# Designing a minibinder for a gammaproteobacterial AAA family ATPase

Target sequence: MILAQEYEEVIDAIKKHLYPRRKYLIAIDGYPGTGKSSLSRFLAFKLEMPAIETDLLRVLEEEQPSYRLGELRNLIQSRHDQNRPVIVEGIFTLDTLDKIGLVPDYLIYVDNSEANCGYSLRHSMPEYLEKYKPHVLASYVCNTDFIKM

Starting binder, 92 residues: SEEELENEKKIAELIRKLMKEANEEVKEGKGSPKDVAKKVVDEVFDEAREKGVSKNKTSRLFTKVAREARKEGYDKELIEKTAVKALLLRIS

The two are predicted to dock like this:
Amino acid sequence: MILAQEYEEVIDAIKKHLYPRRKYLIAIDGYPGTGKSSLSRFLAFKLEMPAIETDLLRVLEEEQPSYRLGELRNLIQSRHDQNRPVIVEGIFTLDTLDKIGLVPDYLIYVDNSEANCGYSLRHSMPEYLEKYKPHVLASYVCNTDFIKM
Amino acid sequence: SEEELENEKKIAELIRKLMKEANEEVKEGKGSPKDVAKKVVDEVFDEAREKGVSKNKTSRLFTKVAREARKEGYDKELIEKTAVKALLLRIS
């Protein structure tokens, strides 16, 4: 697990919304390889809550990323039915949540100066950013330049 | 270095100045958010290059100022067009 002041600062910013525990949807978004999963695992450990890594729900036969939305919805609903928080992490996270009728209560955008979406996402990533503007709408922008890509 | 920090401050102030002027222009109906956003981003990135402020730092300054402008109620499309364009220029 990566230990960093930048991650502790995210904890400091978000914990006031989680104590006492409540129904709460935290989204972590950013380009591939920016350290989203690392941050997600750190938060899950420190805040003692599950994190859903959407990559595990990906439909692998598709040219562009798509997800098993019913399974995602059920995982989130299982937590929220018990009035407990949950983290969802991935690329295109706002689009994925929008497709199941959800808006995050707290959005963390993970930014790395060496971020790259690669050739396969060269059209879809700009379209996503134009539609959802996650770096503008984020509740918190986490800089991960301490992680060399 | 002190020079690098000073140049970053100058770029941030330039962004704030141009965004304020752009917001006034858009709210008065004197320019489209899309066209005005392009001019702001292009002018800022040109000045940043001249001052030796990297594309990465310039884009981050844009994100910071755009988020401040959002809290102050600036035109939504202007904010979004500038911040998205600035992010895309960093990684293109």

The binder's helix 3 faces target D111, S113, D145 and the stretch from H135 to V141. Its helix 4 lies against target Y31 and the segment from P126 to H135, also reaching D111. All structures and outcomes here are computed, and none is measured.

Each round makes substitutions in the template, the best binder so far, and is judged against it.

## Round 1

Problem: What is the expected binding outcome of R60K?

Solution: Probably greatly diminished binding. On helix 3, R60 forms salt bridges with target D111 and D145, but the lysine variant cannot be placed reliably. Charge alone is evidently insufficient, perhaps because lysine lacks arginine's branched hydrogen-bonding tip. The template stays.

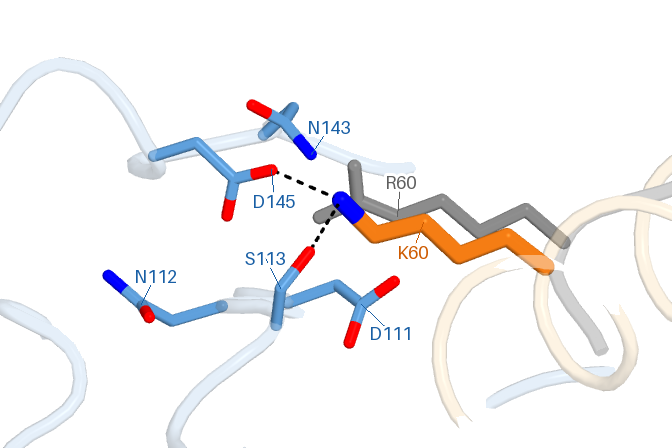
R60K near target D111 and D145, with the old side chain gray, the new one orange and target residues blue. In every panel, a dashed line is a polar contact in that particular model; a bond that most other predictions lack is treated as absent in the text.

## Round 2

Problem: How does L87M affect the predicted favourability of binding?

Solution: It goes up sharply. On helix 4, leucine rests against target L129 and H135. Methionine keeps these, reaches target Y31 and Y109, and hydrogen-bonds to Y31 through its own backbone. Binder N56, R60 and R90 also gain contacts, so the flexible side chain may help the whole interface settle. L87M enters the template.

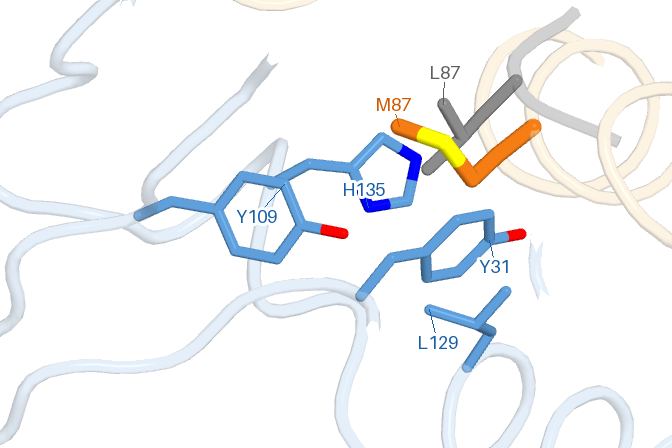
L87M among target Y31, Y109, L129 and H135.

## Round 3

Problem: How does R67V alter the modelled interaction with the target?

Solution: The interaction is severely diminished. From helix 3, R67 hydrogen-bonds to the target backbone at H135, V136 and A138. Valine's side chain cannot make such bonds, which probably explains why no convincing complex emerges. R67 is retained.

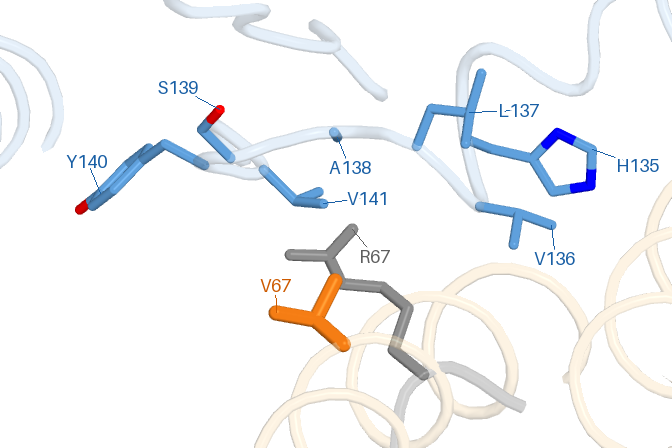
R67V beside the target stretch from H135 to V141.

## Round 4

Problem: Is the A83N variant worth pursuing for binding?

Solution: No, it is predicted to bind far worse, with no dependable placement. A83, on helix 4, hydrogen-bonds to target H135 through its own backbone. So close an approach may leave no room for asparagine. Alanine stays.

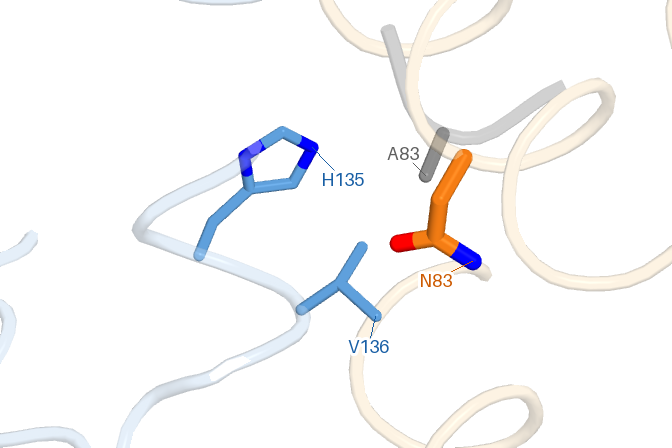
A83N next to target H135 and V136.

## Round 5

Problem: Is binding lost with R60Q and K85M?

Solution: No, a gain is predicted. Q60 gives up arginine's salt bridges but leans on target D111 and hydrogen-bonds to N143 and D145. Binder K57 now pairs with target D145. Position 85, on helix 4, makes no lasting contact either way. The visible changes centre on position 60, but neither substitution is tested alone. Both are carried forward.

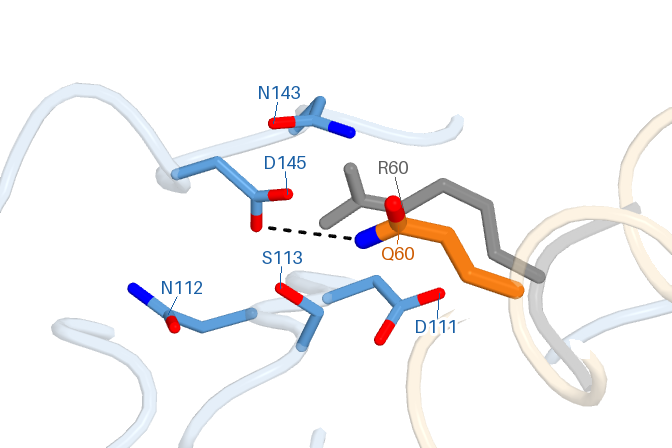
R60Q near target D111, N143 and D145.

## Round 6

Problem: What is the expected binding outcome of K57H with R67D?

Solution: Probably much weaker binding, and the binder's position becomes uncertain. On helix 3, histidine replaces the lysine paired with target D145, while aspartate cannot donate R67's hydrogen bonds to the target backbone. Either could be responsible, and both are discarded.

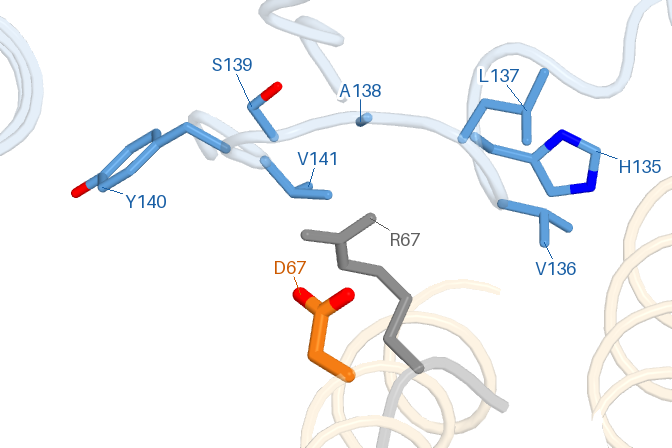
R67D facing target H135, V136 and A138.

## Round 7

Problem: How do N56Y and A83Y affect the predicted favourability of binding?

Solution: It drops steeply, leaving no trustworthy complex. N56, on helix 3, hydrogen-bonds to target N116 and the S113 backbone, and A83 sits close to target H135. Tyrosine may crowd either spot. The template is unchanged.

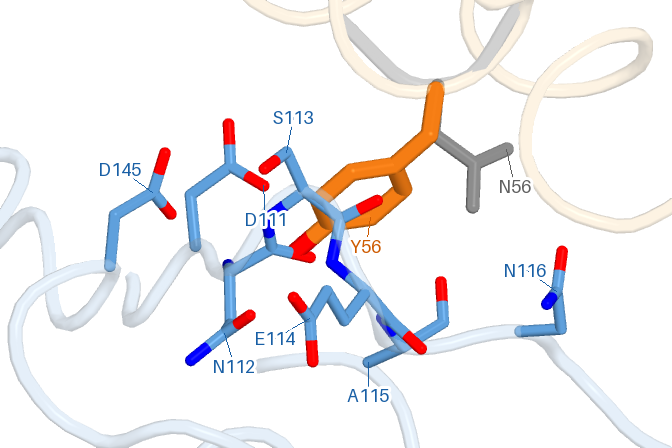
N56Y, laid onto the earlier design's pose, near target S113 and N116.

## Round 8

Problem: How do Q60L and M87L alter the modelled interaction?

Solution: The interaction is greatly diminished. L60 touches target S113 but cannot keep glutamine's hydrogen bonds to N143 and D145. L87 loses target Y109, and binder R90 and I91 shed contacts too. Both substitutions plausibly contribute, and neither is kept.

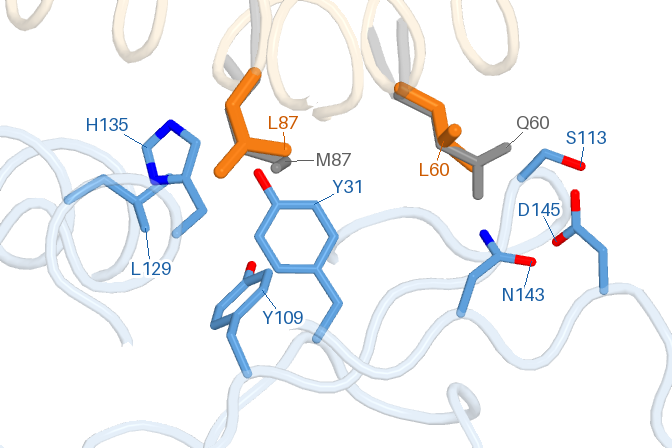
Q60L and M87L with target Y31, Y109, S113, N143 and D145.

## Round 9

Problem: Is the E80D variant worth pursuing for binding?

Solution: Not for binding, which is predicted to be about the same. Either acid at this helix 4 position lies against target K133, so the exact length seems unimportant. E80 stays.

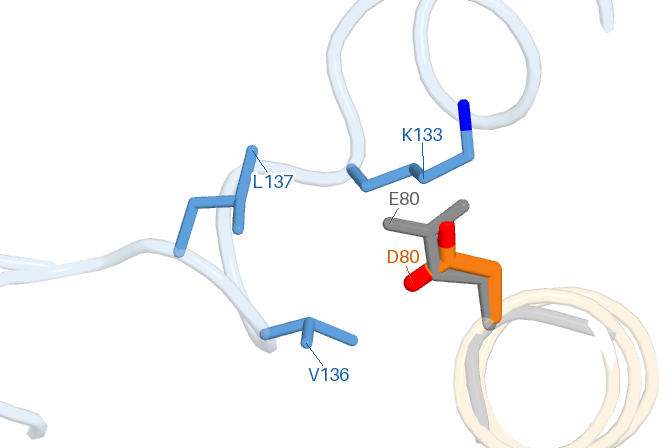
E80D beside target K133.

## Round 10

Problem: Is binding lost with Q60H and R67M?

Solution: Yes, predicted binding declines sharply, and no reliable arrangement is found. Histidine's rigid ring may miss glutamine's bonds to target N143 and D145, while methionine cannot replace R67's bonds to the target backbone. The effects cannot be separated, and the template stands.

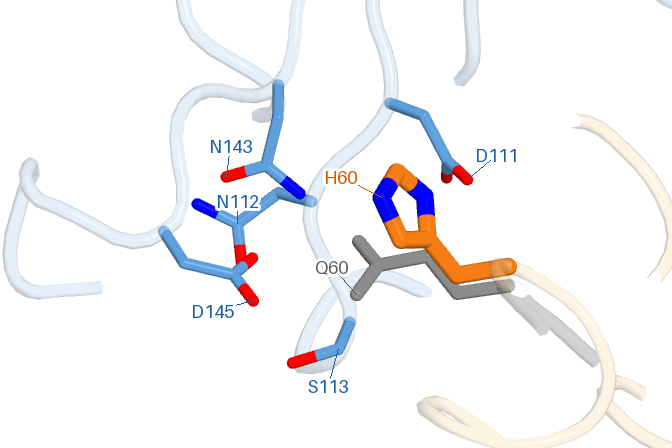
Q60H near target D111, N143 and D145.

## Round 11

Problem: What is the expected binding outcome of R67I with I91L?

Solution: Probably greatly diminished binding. I67 still touches target V141 but loses the hydrogen bonds. Binder R70 takes over those to target V136 and A138, though not H135. On helix 4, L91 keeps target P126 and gains Y31, but loses C117, R122 and M125. Either set of losses could matter, and both substitutions are dropped.

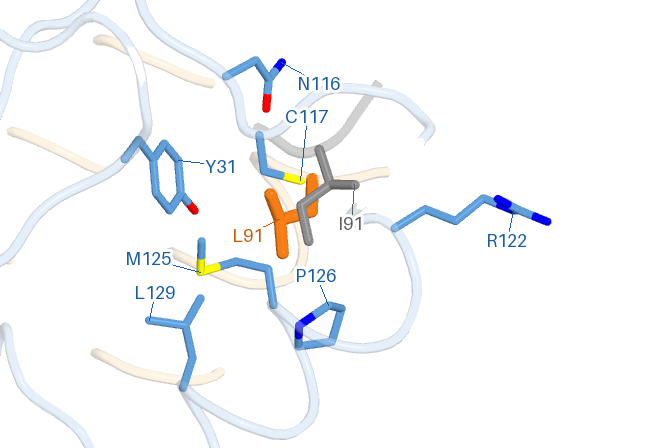
I91L among target Y31, C117, R122, M125 and P126.

## Round 12

Problem: How do N56Y and R90T affect the predicted favourability of binding?

Solution: It falls a long way, with no credible placement. From helix 4, R90 forms a salt bridge with target D111 and hydrogen-bonds to the N112 and A115 backbone. Threonine is uncharged and probably too short for this, but N56Y also disturbs bonds to the same loop, so the cause is unresolved. Neither is adopted.

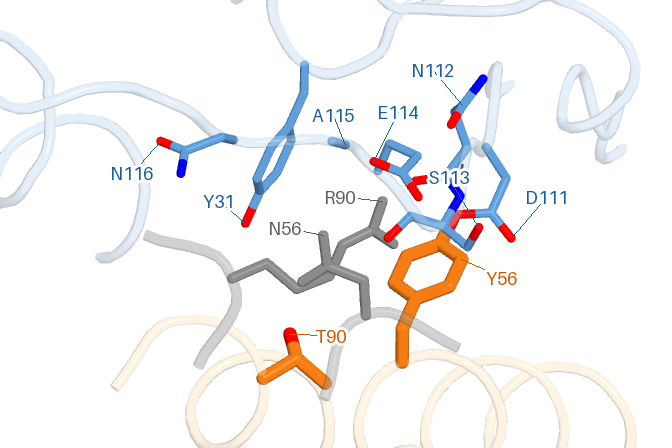
N56Y and R90T around target D111 to N116.

## Round 13

Problem: How do R67Q and R70K alter the modelled interaction?

Solution: The interaction is enhanced. Q67 keeps hydrogen bonds to the target backbone at H135 and V136. One turn along helix 3, R70 only rests against target L137, whereas K70 bonds to the V136 and A138 backbone. The pair seems to share R67's former role, and unlike the other replacements tried at 67, glutamine can donate hydrogen bonds. Both join the template, with the credit undivided.

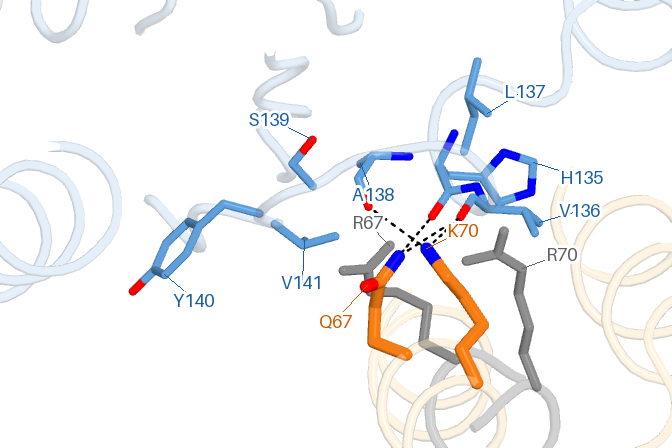
R67Q and R70K along target H135 to V141.

## Round 14

Problem: Is the I79A variant worth pursuing for binding?

Solution: No, it is predicted to bind worse. I79, on helix 4, only grazes target V136, and alanine makes no lasting contact. So small a change hardly explains the result, but isoleucine may also support the binder's fold. It stays.

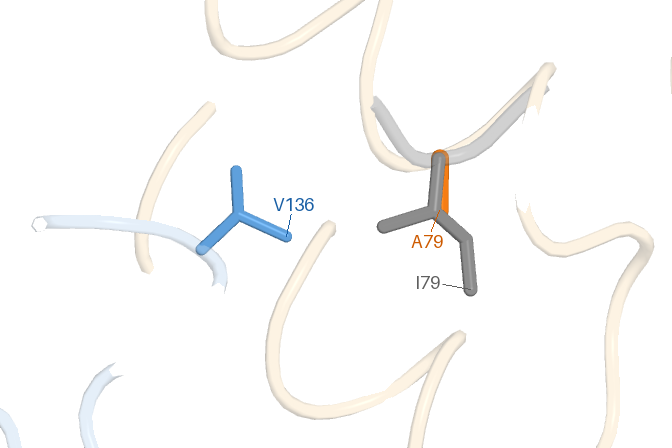
I79A near target V136.

## Round 15

Problem: Is binding lost with I79K?

Solution: Yes, predicted binding declines. Lysine makes no persistent target contact, and binder Q67 and K70 each lose a contact with target V136. This suggests that a hydrophobic residue at 79 helps position them. I79 is retained.

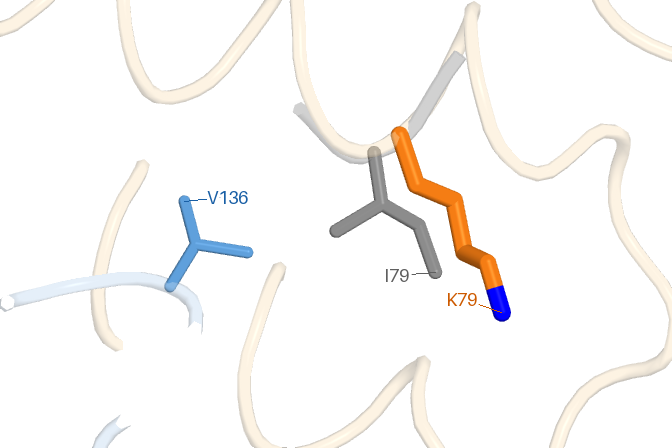
I79K near target V136.

## Round 16

Problem: What is the expected binding outcome of T63Q with I79E?

Solution: Probably far weaker binding, with no dependable complex. T63, on helix 3, sits against target V141, where glutamine may be too long. Glutamate again removes the hydrophobic side chain at 79. Either may contribute, so the template stands.

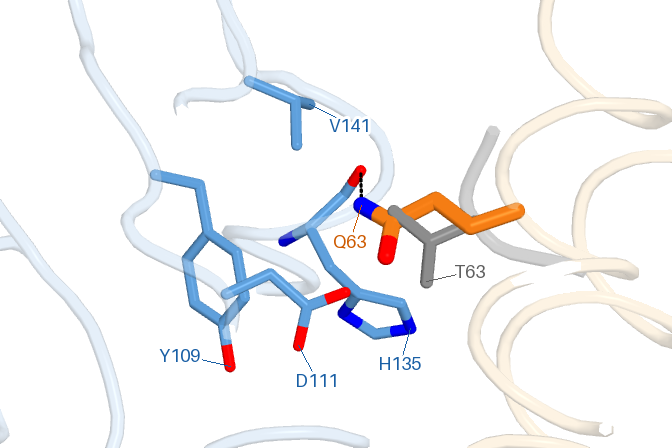
T63Q among target Y109, D111, H135 and V141.

## Round 17

Problem: How does M87A affect the predicted favourability of binding?

Solution: It is essentially unaffected. Alanine keeps target H135 but loses Y109 and L129, while binder R90 gains a backbone hydrogen bond to target N116. Filling this space appears dispensable in the current template, so added contacts may not explain methionine's earlier advantage over leucine. M87 stays.

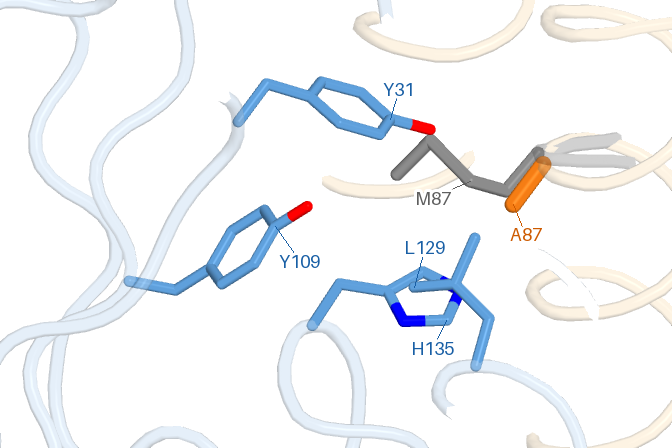
M87A with target Y31, Y109, L129 and H135.

## Round 18

Problem: How does M87K alter the modelled interaction?

Solution: The interaction is diminished. Lysine keeps methionine's contacts, adds target Y31 and forms a salt bridge with target D111, while binder N56 loses its bond to the target's A115 backbone. Burying a charge among largely hydrophobic neighbours may cost more than the salt bridge returns. Methionine is kept.

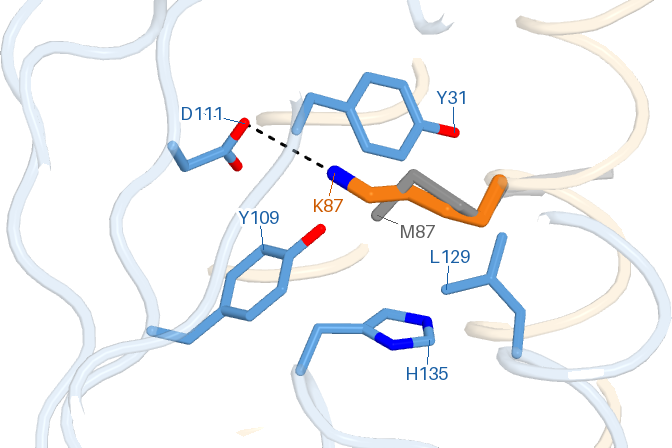
M87K among target Y31, Y109, D111, L129 and H135.

## What the predictions favor

The best design comes from round 13 and carries R60Q, R67Q, R70K, K85M and L87M. It is predicted to bind far better than the start, with a confidently modelled interface.

Final binder: SEEELENEKKIAELIRKLMKEANEEVKEGKGSPKDVAKKVVDEVFDEAREKGVSKNKTSQLFTKVAQEAKKEGYDKELIEKTAVMAMLLRIS

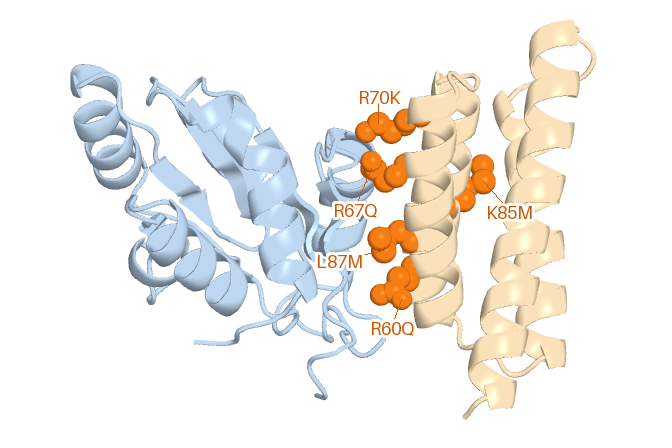
The final complex, with the target pale blue, the binder pale orange and side chains that differ from the start as orange spheres.

On helix 3, the predictions favor well-placed hydrogen-bond donors: Q60 for target N143 and D145, and Q67 with K70 for the target backbone at H135, V136 and A138. Binder N56 and R90 engage the target's D111 to N116 stretch, K57 pairs with target D145, and T63 meets target V141, though these four are only changed alongside other positions.

On helix 4, they favor a small residue at 83 against target H135, isoleucine at 79, and methionine or alanine at 87. Hydrophobic V84, L88 and I91 cover the target helix around P126 and E130, and position 80 accepts either acid.

They argue against lysine at 60 or 87, hydrophobic or acidic residues at 67, larger side chains at 83, and shrinking or charging position 79.